The target was a bacterial CoA-binding protein.

Target sequence: MMPDNELTDILRSARTIAIVGLSDDPNRPSYAVARFLQQKGYQILPVNPKLPGPVLGVQPYASLRDIVEHVDIVDVFRRAEFIPEIVEDAIVIQTNTVWMQLSVVHEEAALQARRAGINVIMDRCIAIEHRRLSRYAEMDLVS

Starting minibinder sequence: NLAEIVEPILEYLIENKRFEEYFDIFSRRFKKIQAADLDDDDGGSSELSSSATKFMDLATEADEKYKSQ

Co-folded model of the target and the binder:
Amino acid sequence: MMPDNELTDILRSARTIAIVGLSDDPNRPSYAVARFLQQKGYQILPVNPKLPGPVLGVQPYASLRDIVEHVDIVDVFRRAEFIPEIVEDAIVIQTNTVWMQLSVVHEEAALQARRAGINVIMDRCIAIEHRRLSRYAEMDLVS
Amino acid sequence: NLAEIVEPILEYLIENKRFEEYFDIFSRRFKKIQAADLDDDDGGSSELSSSATKFMDLATEADEKYKSQ
């Protein structure tokens, strides 16, 4: 289990977050989390081939591999069966962290990512952790 | 709907400086919302009438009030 000081460092040092499985429906958690992170100053890159147009003012990508700027965190709202492919893409683009949201766990893919030097968080909501850590370690992350 | 019920409870807790209870309730409620709505391919789960964005916006506003004290 990753200690809070490491989680804080990941969130504090990150600038750009790709959100895989981001919905354009404001009623869904992926949208709420993305909007929260954008309000905190992160650059949000939507990744979902089914999106018909911009989400949160950003034109979406069909794949992680289409992103040309550096991605600090790959935040994943997809069922576990899609995680191996997403981890392969995360390794190719050399992201720093793969963050699997609540109920998303894939131990074998996580091991693969960690062996490639990528931090892995599983079964946690990045927004909940950001809010929790802000209360204990001053997280004005993109000021 | 869930967003309407949760908002008054969260506001009450913030106004009464019960911040630990506020954060605990928020986290538990949002975890339930997220677990019920994991993937876009589940066409039937959207019958939950809660708005995750409205819920998160209220929580963000409460955080700002907490920090401004």

Every structure and outcome here was predicted by computation, and none was measured in an experiment.

The first candidate, I33M+S51Y+A52I, was predicted to reduce affinity. In the starting binder, Ala52 sat against the target's Arg28 and Pro29, while Ile33 and Ser51 only grazed that stretch. The mutant could not be placed on the target with confidence. Larger side chains may have crowded a close fit, and the starting design remained the template, the best so far on which to build.

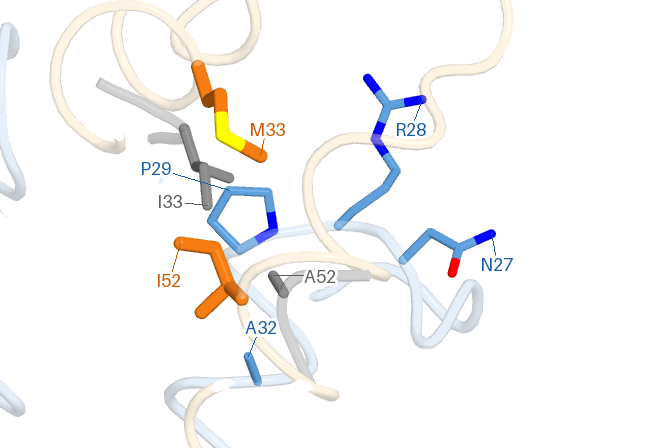
A52I and I33M are overlaid on the template's pose near target Arg28 and Pro29, with old side chains gray, new ones orange and target residues blue. Each close-up shows one of several predicted models, with close polar atoms joined by dashes; a bond that most other predictions lack is treated as absent in the text.

With S50V+A52I+D63W, predicted binding suffered. The binder's Ser50 had brushed target Asp-adjacent Asn27, and its Asp63 had formed a salt bridge with target Arg131, which tryptophan cannot do. No reliable pose emerged, and the template was kept. Both candidates so far shared A52I, which suggested limited room beside target Pro29, although that mutation was never tested alone.

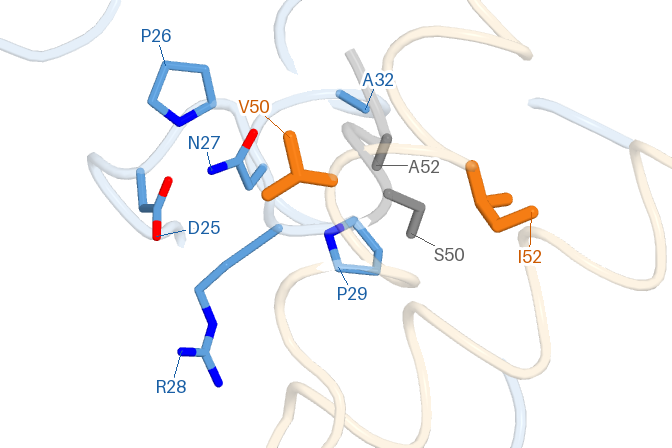
A52I and S50V are overlaid on the template's pose beside target Asn27, Arg28 and Pro29.

When F19Y+T53P was applied, computed binding went up. Binder Phe19 had lacked a steady partner, whereas Tyr19 rested on target Arg135. Binder Thr53 had hydrogen-bonded to the backbone of target Pro26 and touched Ala32 and Arg35; proline, with no hydroxyl, lay against target Asn27 instead. The binder's Phe26 and Phe30 also gained contact with target Ile128 and Leu102, respectively. Better nonpolar packing may have outweighed the polar bonds lost here and at binder Asp39. This candidate became the template.

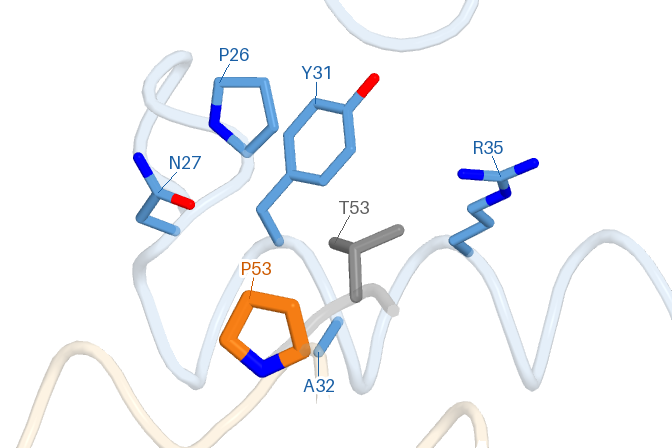
T53P is shown with target Pro26, Asn27, Ala32 and Arg35.

For E20Y+F23Y+F30R, the interface was predicted to bind far worse. Binder Phe30 had occupied a hydrophobic patch formed by the target's Pro29, Val33, Leu102, Cys125 and Ile128. Burying an arginine there would be costly, making F30R the leading suspect. Without a trustworthy pose, however, its effect could not be separated from that of the tyrosines, and all three were dropped.

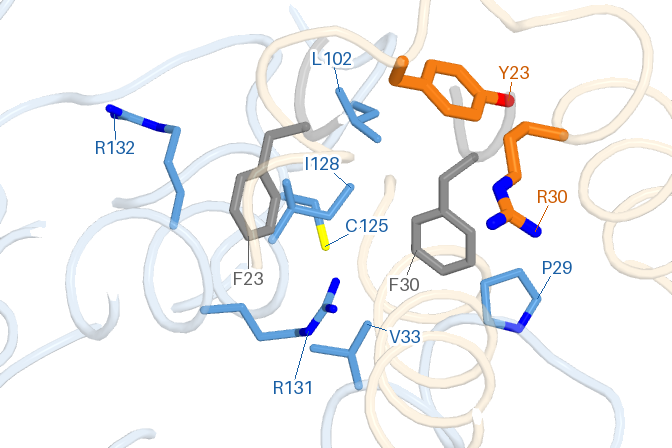
F30R and F23Y are overlaid on the template's pose among target Val33, Leu102, Ile128 and Arg131.

E20D+F26L was assessed next, and in the prediction it performed like the template. Binder Asp20 made a hydrogen bond to target Tyr136, which glutamate had only skimmed, while Leu26 hardly reached the target's Ile128, where phenylalanine had packed. A polar gain may have offset a loss of packing. The template did not change.

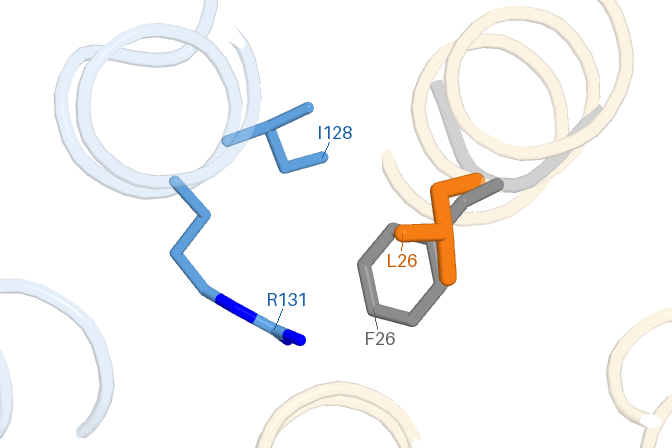
F26L is shown beside target Ile128 and Arg131.

Versus the template, E20F+Y66W+K67Y was predicted to be much the weaker binder. The binder's Glu20 had lightly touched target Tyr136, as its Tyr66 and Lys67 had touched target Arg135. Such faint contacts did not explain so large a drop, and the mutant gave no dependable pose to inspect. These aromatic replacements were left behind.

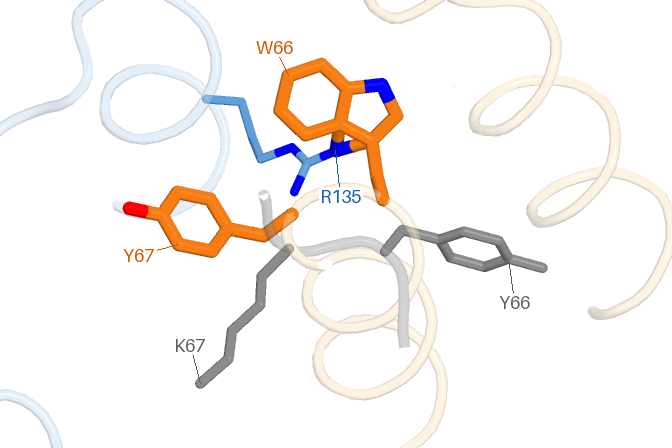
K67Y and Y66W are shown near target Arg135.

F23Y+D41E+T60D came out as affinity-enhancing in the prediction. Binder Tyr23 kept the ring's packing against target Arg131, Arg132 and Arg135, and added a hydrogen bond to Arg135. The longer Glu41 formed salt bridges with target Arg78 and Arg79, where aspartate had reached only Arg79. Binder Asp60 replaced an unengaged threonine and paired with target Arg131, which lost its contacts with binder Tyr22. Each mutation plausibly suited this arginine-rich surface, and they entered the template together.

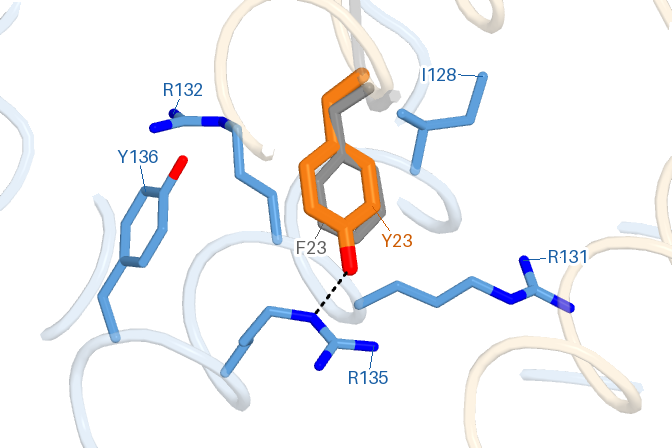
F23Y is shown with target Arg131, Arg132 and Arg135.

As for S27H+D63S, modelled binding suffered badly. Binder Ser27 had sat at the edge of target Leu102, Ile128 and Glu129, and binder Asp63 had formed salt bridges with target Arg131 and Arg135. Histidine may have been too bulky, and serine could not supply the charge, but no confident placement was available to check either idea. Neither mutation was kept.

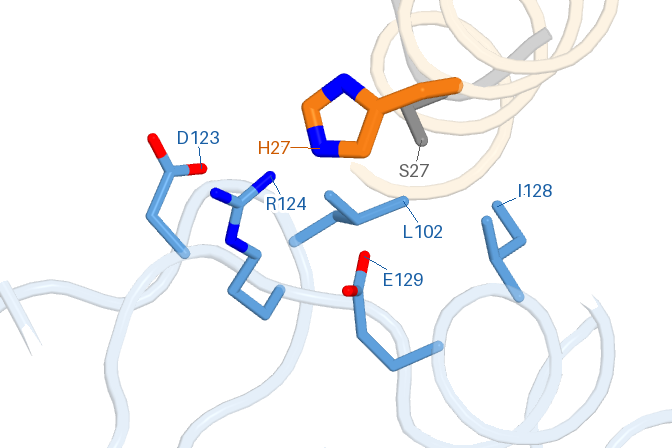
S27H is shown near target Leu102, Ile128 and Glu129.

Once D40W+S45A was applied, predicted binding rose. Binder Trp40 only brushed target Arg28, just as aspartate had. In the binder's loop, Ala45 came within light contact of target Asp25, Asn27 and Arg28, where serine had had no steady partner. Elsewhere, binder Ser50 settled against target Asn27, while binder Glu41 lost its salt bridges. The contacts offered no clear reason for the gain, but both mutations were carried forward.

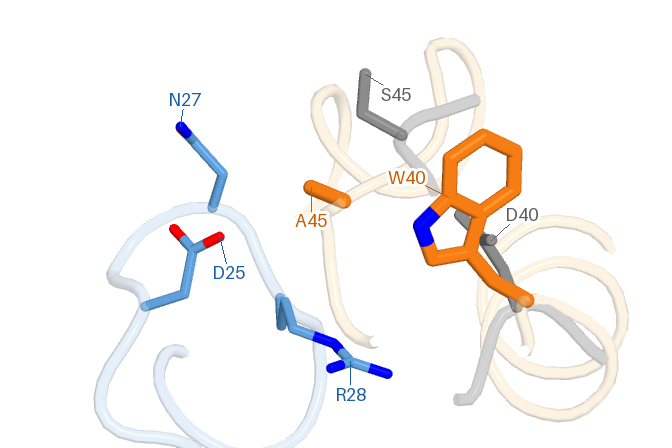
S45A and D40W are shown with target Asp25, Asn27 and Arg28.

For the Y23V+D63L candidate, the computed interface bound far worse. Binder Val23 still touched target Arg132 but gave up tyrosine's contacts with Arg131 and Arg135, including the hydrogen bond. Binder Leu63 lay against those same two arginines without aspartate's salt bridges. This target helix seemed to need a broad ring, a negative charge or both, and the template stood.

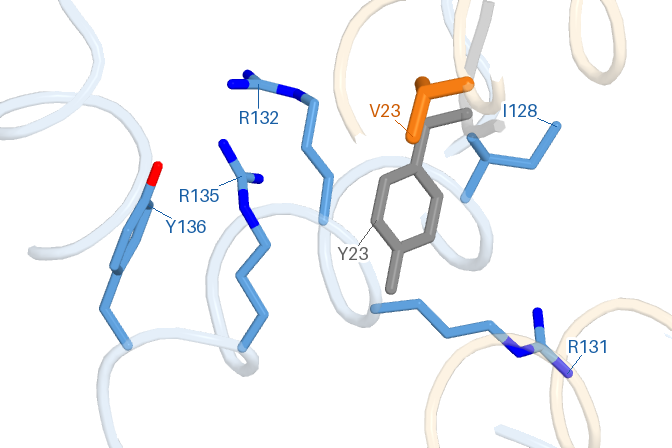
Y23V is shown facing target Arg131, Arg132 and Arg135.

On assessment, Y19F+F30Y+L38F fell far short of the template in predicted binding. Binder Phe19 still rested on target Arg135. Tyr30 stayed in the hydrophobic patch but lost target Val33, and Phe38 spread over target Phe77, Arg78, Arg79 and Val104, where leucine had met Arg78 and Ser103. A hydroxyl in a nonpolar site was one plausible cost, and extra bulk at position 38 another. The candidate was set aside.

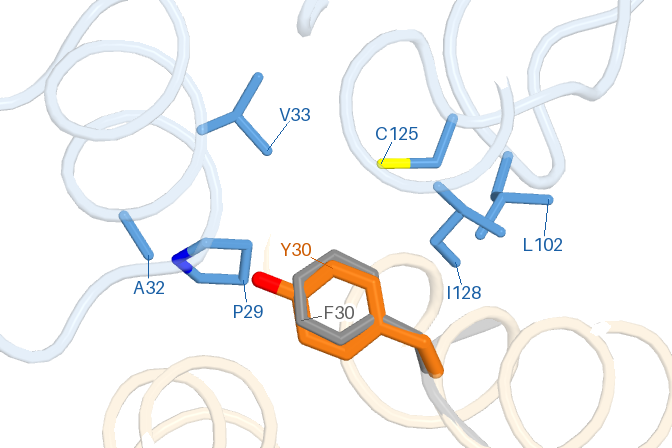
F30Y is shown among target Pro29, Val33, Leu102, Cys125 and Ile128.

Against the template, E20Q+L38I was expected to be a far weaker binder. Binder Gln20 skimmed target Tyr136 as glutamate had, while Ile38 shifted from target Arg78 and Ser103 to Phe77, Arg79 and Val104. Binder Phe30 also lost target Pro29, although new hydrogen bonds appeared elsewhere. The branched isoleucine may have reseated the helix, or the lost charge may have mattered near the target's arginines. The template was retained.

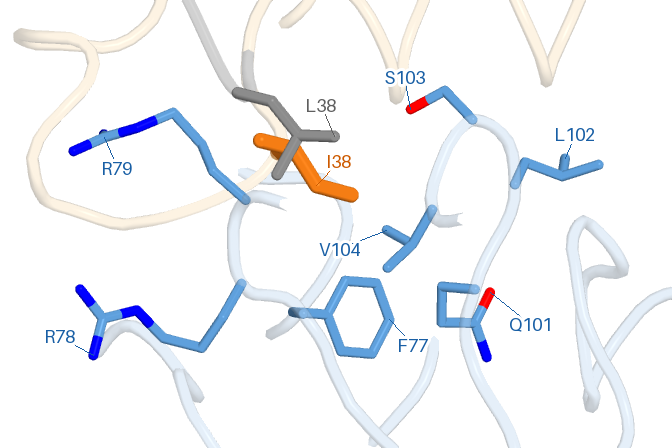
L38I is shown with target Phe77, Arg78, Arg79, Ser103 and Val104.

The prediction marked K31S+Q34H as strongly affinity-reducing. Binder Lys31 had lain along target Leu102 and formed a salt bridge with Asp123, while binder Gln34 had fitted against target Phe77 and Leu102. Serine offered neither lysine's reach nor its charge, and a rigid histidine might have fitted less well than glutamine. The mutant's pose was too uncertain to say more, and it was discarded.

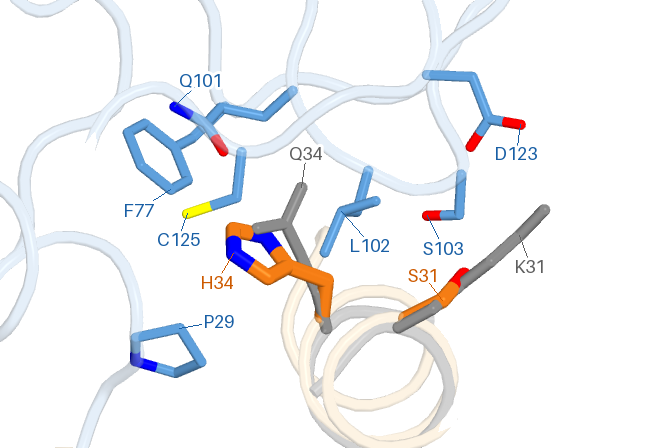
Q34H and K31S are shown near target Phe77, Gln101, Leu102 and Asp123.

In the case of A45F+S49L+M56F, predicted binding suffered heavily. Binder Phe45 lost alanine's light contacts, and Leu49 only grazed target Pro29, against which serine had nestled. Binder Phe56 kept target Ala127 and reached Ala32 and Val33, but binder Phe30 lost its hold on Val33. The larger side chains may have displaced existing packing, so that extra bulk bought no better fit. None was adopted.

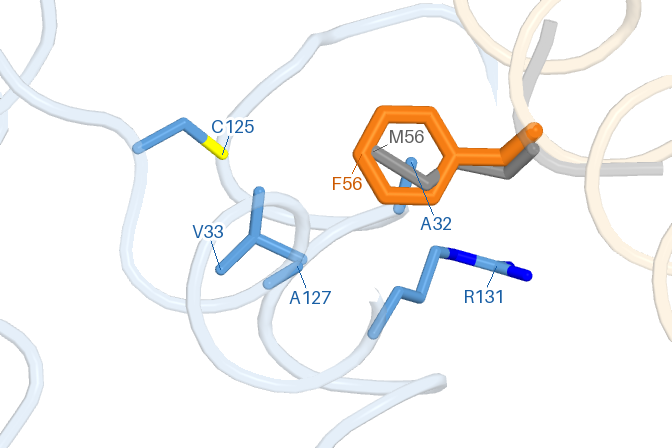
M56F is shown with target Ala32, Val33 and Ala127.

With S49A+A59I applied, modelled binding went down. Binder Ala49 met target Pro29 more loosely than serine had. Ile59 added target Ile128 to alanine's contact with Arg131, yet that arginine lost its salt bridge to binder Asp63 and its backbone hydrogen bond with binder Met56. Isoleucine may have nudged the arginine away from its partners. The template stayed as it was.

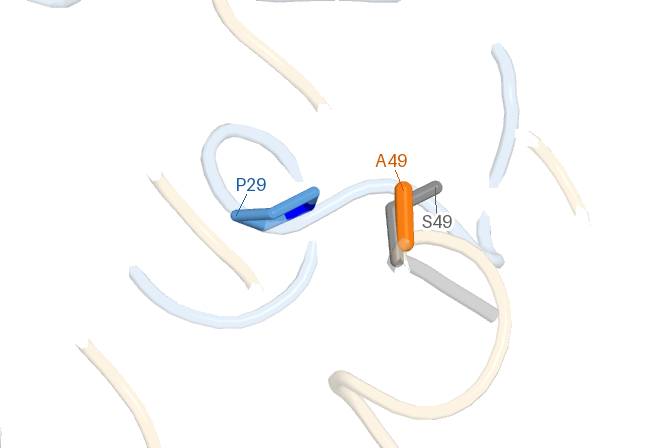
S49A is shown beside target Pro29.

For L58I+K65L+Y66I, the interface was predicted to bind better. Binder Ile66 leaned on target Arg135, replacing a backbone hydrogen bond made by Tyr66. Binder positions 58 and 65 had no steady target contact before or after. Farther away, the binder's Ile33 and Asp37 gained packing against target Pro29 and Arg28, respectively, and its Gln34 hydrogen-bonded to target Gln101. The benefit may have come indirectly, through how the helices sat, and this candidate became the template.

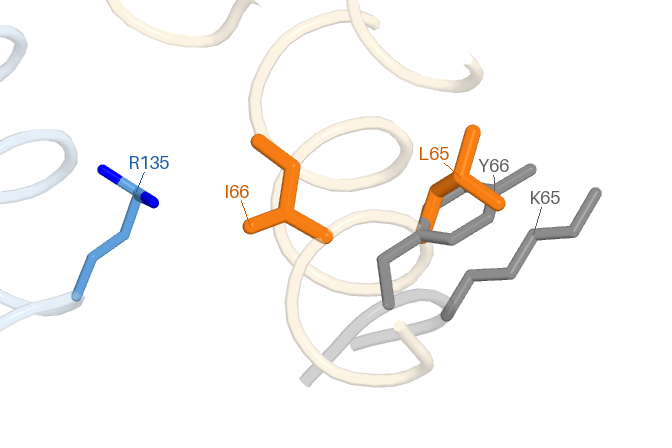
Y66I and K65L are shown with target Arg135.

When E15K+S27T+S50A was assessed, its predicted binding about matched the template's. Binder Thr27 pressed against target Leu102 and Ile128, which serine had only brushed. Binder position 15 stayed out of contact, and position 50 still grazed target Asn27. The contacts just gained by binder Ile33, Gln34 and Asp37 disappeared, perhaps cancelling the new packing, and the mutations were not taken up.

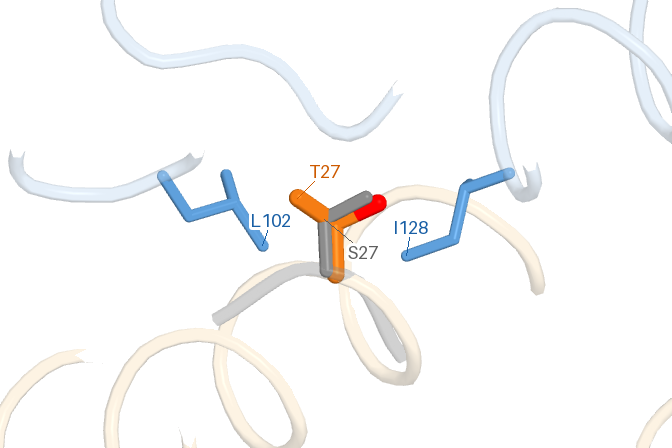
S27T is shown with target Leu102 and Ile128.

The best design overall therefore combined F19Y+T53P, F23Y+D41E+T60D, D40W+S45A and L58I+K65L+Y66I. It had a confidently modelled interface and was predicted to bind far better than the starting design.

Final sequence: NLAEIVEPILEYLIENKRYEEYYDIFSRRFKKIQAADLDWEDGGASELSSSAPKFMDIADEADELIKSQ

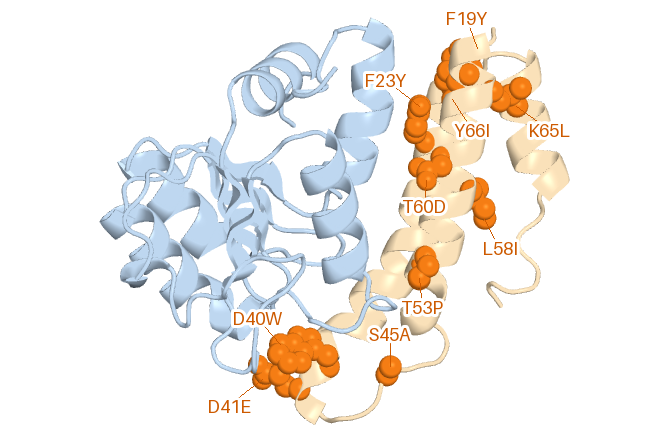
The whole final complex is shown with the target in pale blue, the binder in pale orange and side chains that differ from the start as orange spheres.

What the predictions favored against this target was a hydrophobic center flanked by complementary charges, though the mutations came in groups and each position's preference remained an inference. At the center, binder Phe30 filled the patch of target Pro29, Val33, Leu102, Cys125 and Ile128, supported by the binder's nonpolar Phe26, Ile33 and Met56. Beside them, long polar side chains at binder Lys31 and Gln34 reached target Asp123 and Gln101, and binder Leu38 covered target Phe77 and Arg78.

The target's arginines were best met with acids and packing surfaces. The binder's Glu20, Asp37 and Glu41 paired with target Arg132, Arg28 and Arg78, respectively, while its Asp60 and Asp63 shared target Arg131. Binder Tyr23 lay across target Arg131, Arg132 and Arg135, with binder Tyr19 and Ile66 also against Arg135. Near target Asn27 and Pro29, the favored binder residues were compact: Ser49, Ala52 and Pro53.

The predictions disfavored candidates that put a charge or hydroxyl at binder position 30, removed the ring at 23 or the charge at 31 or 63, replaced Leu38 with isoleucine or phenylalanine, or added bulk at 45, 49, 52, 56 or 59.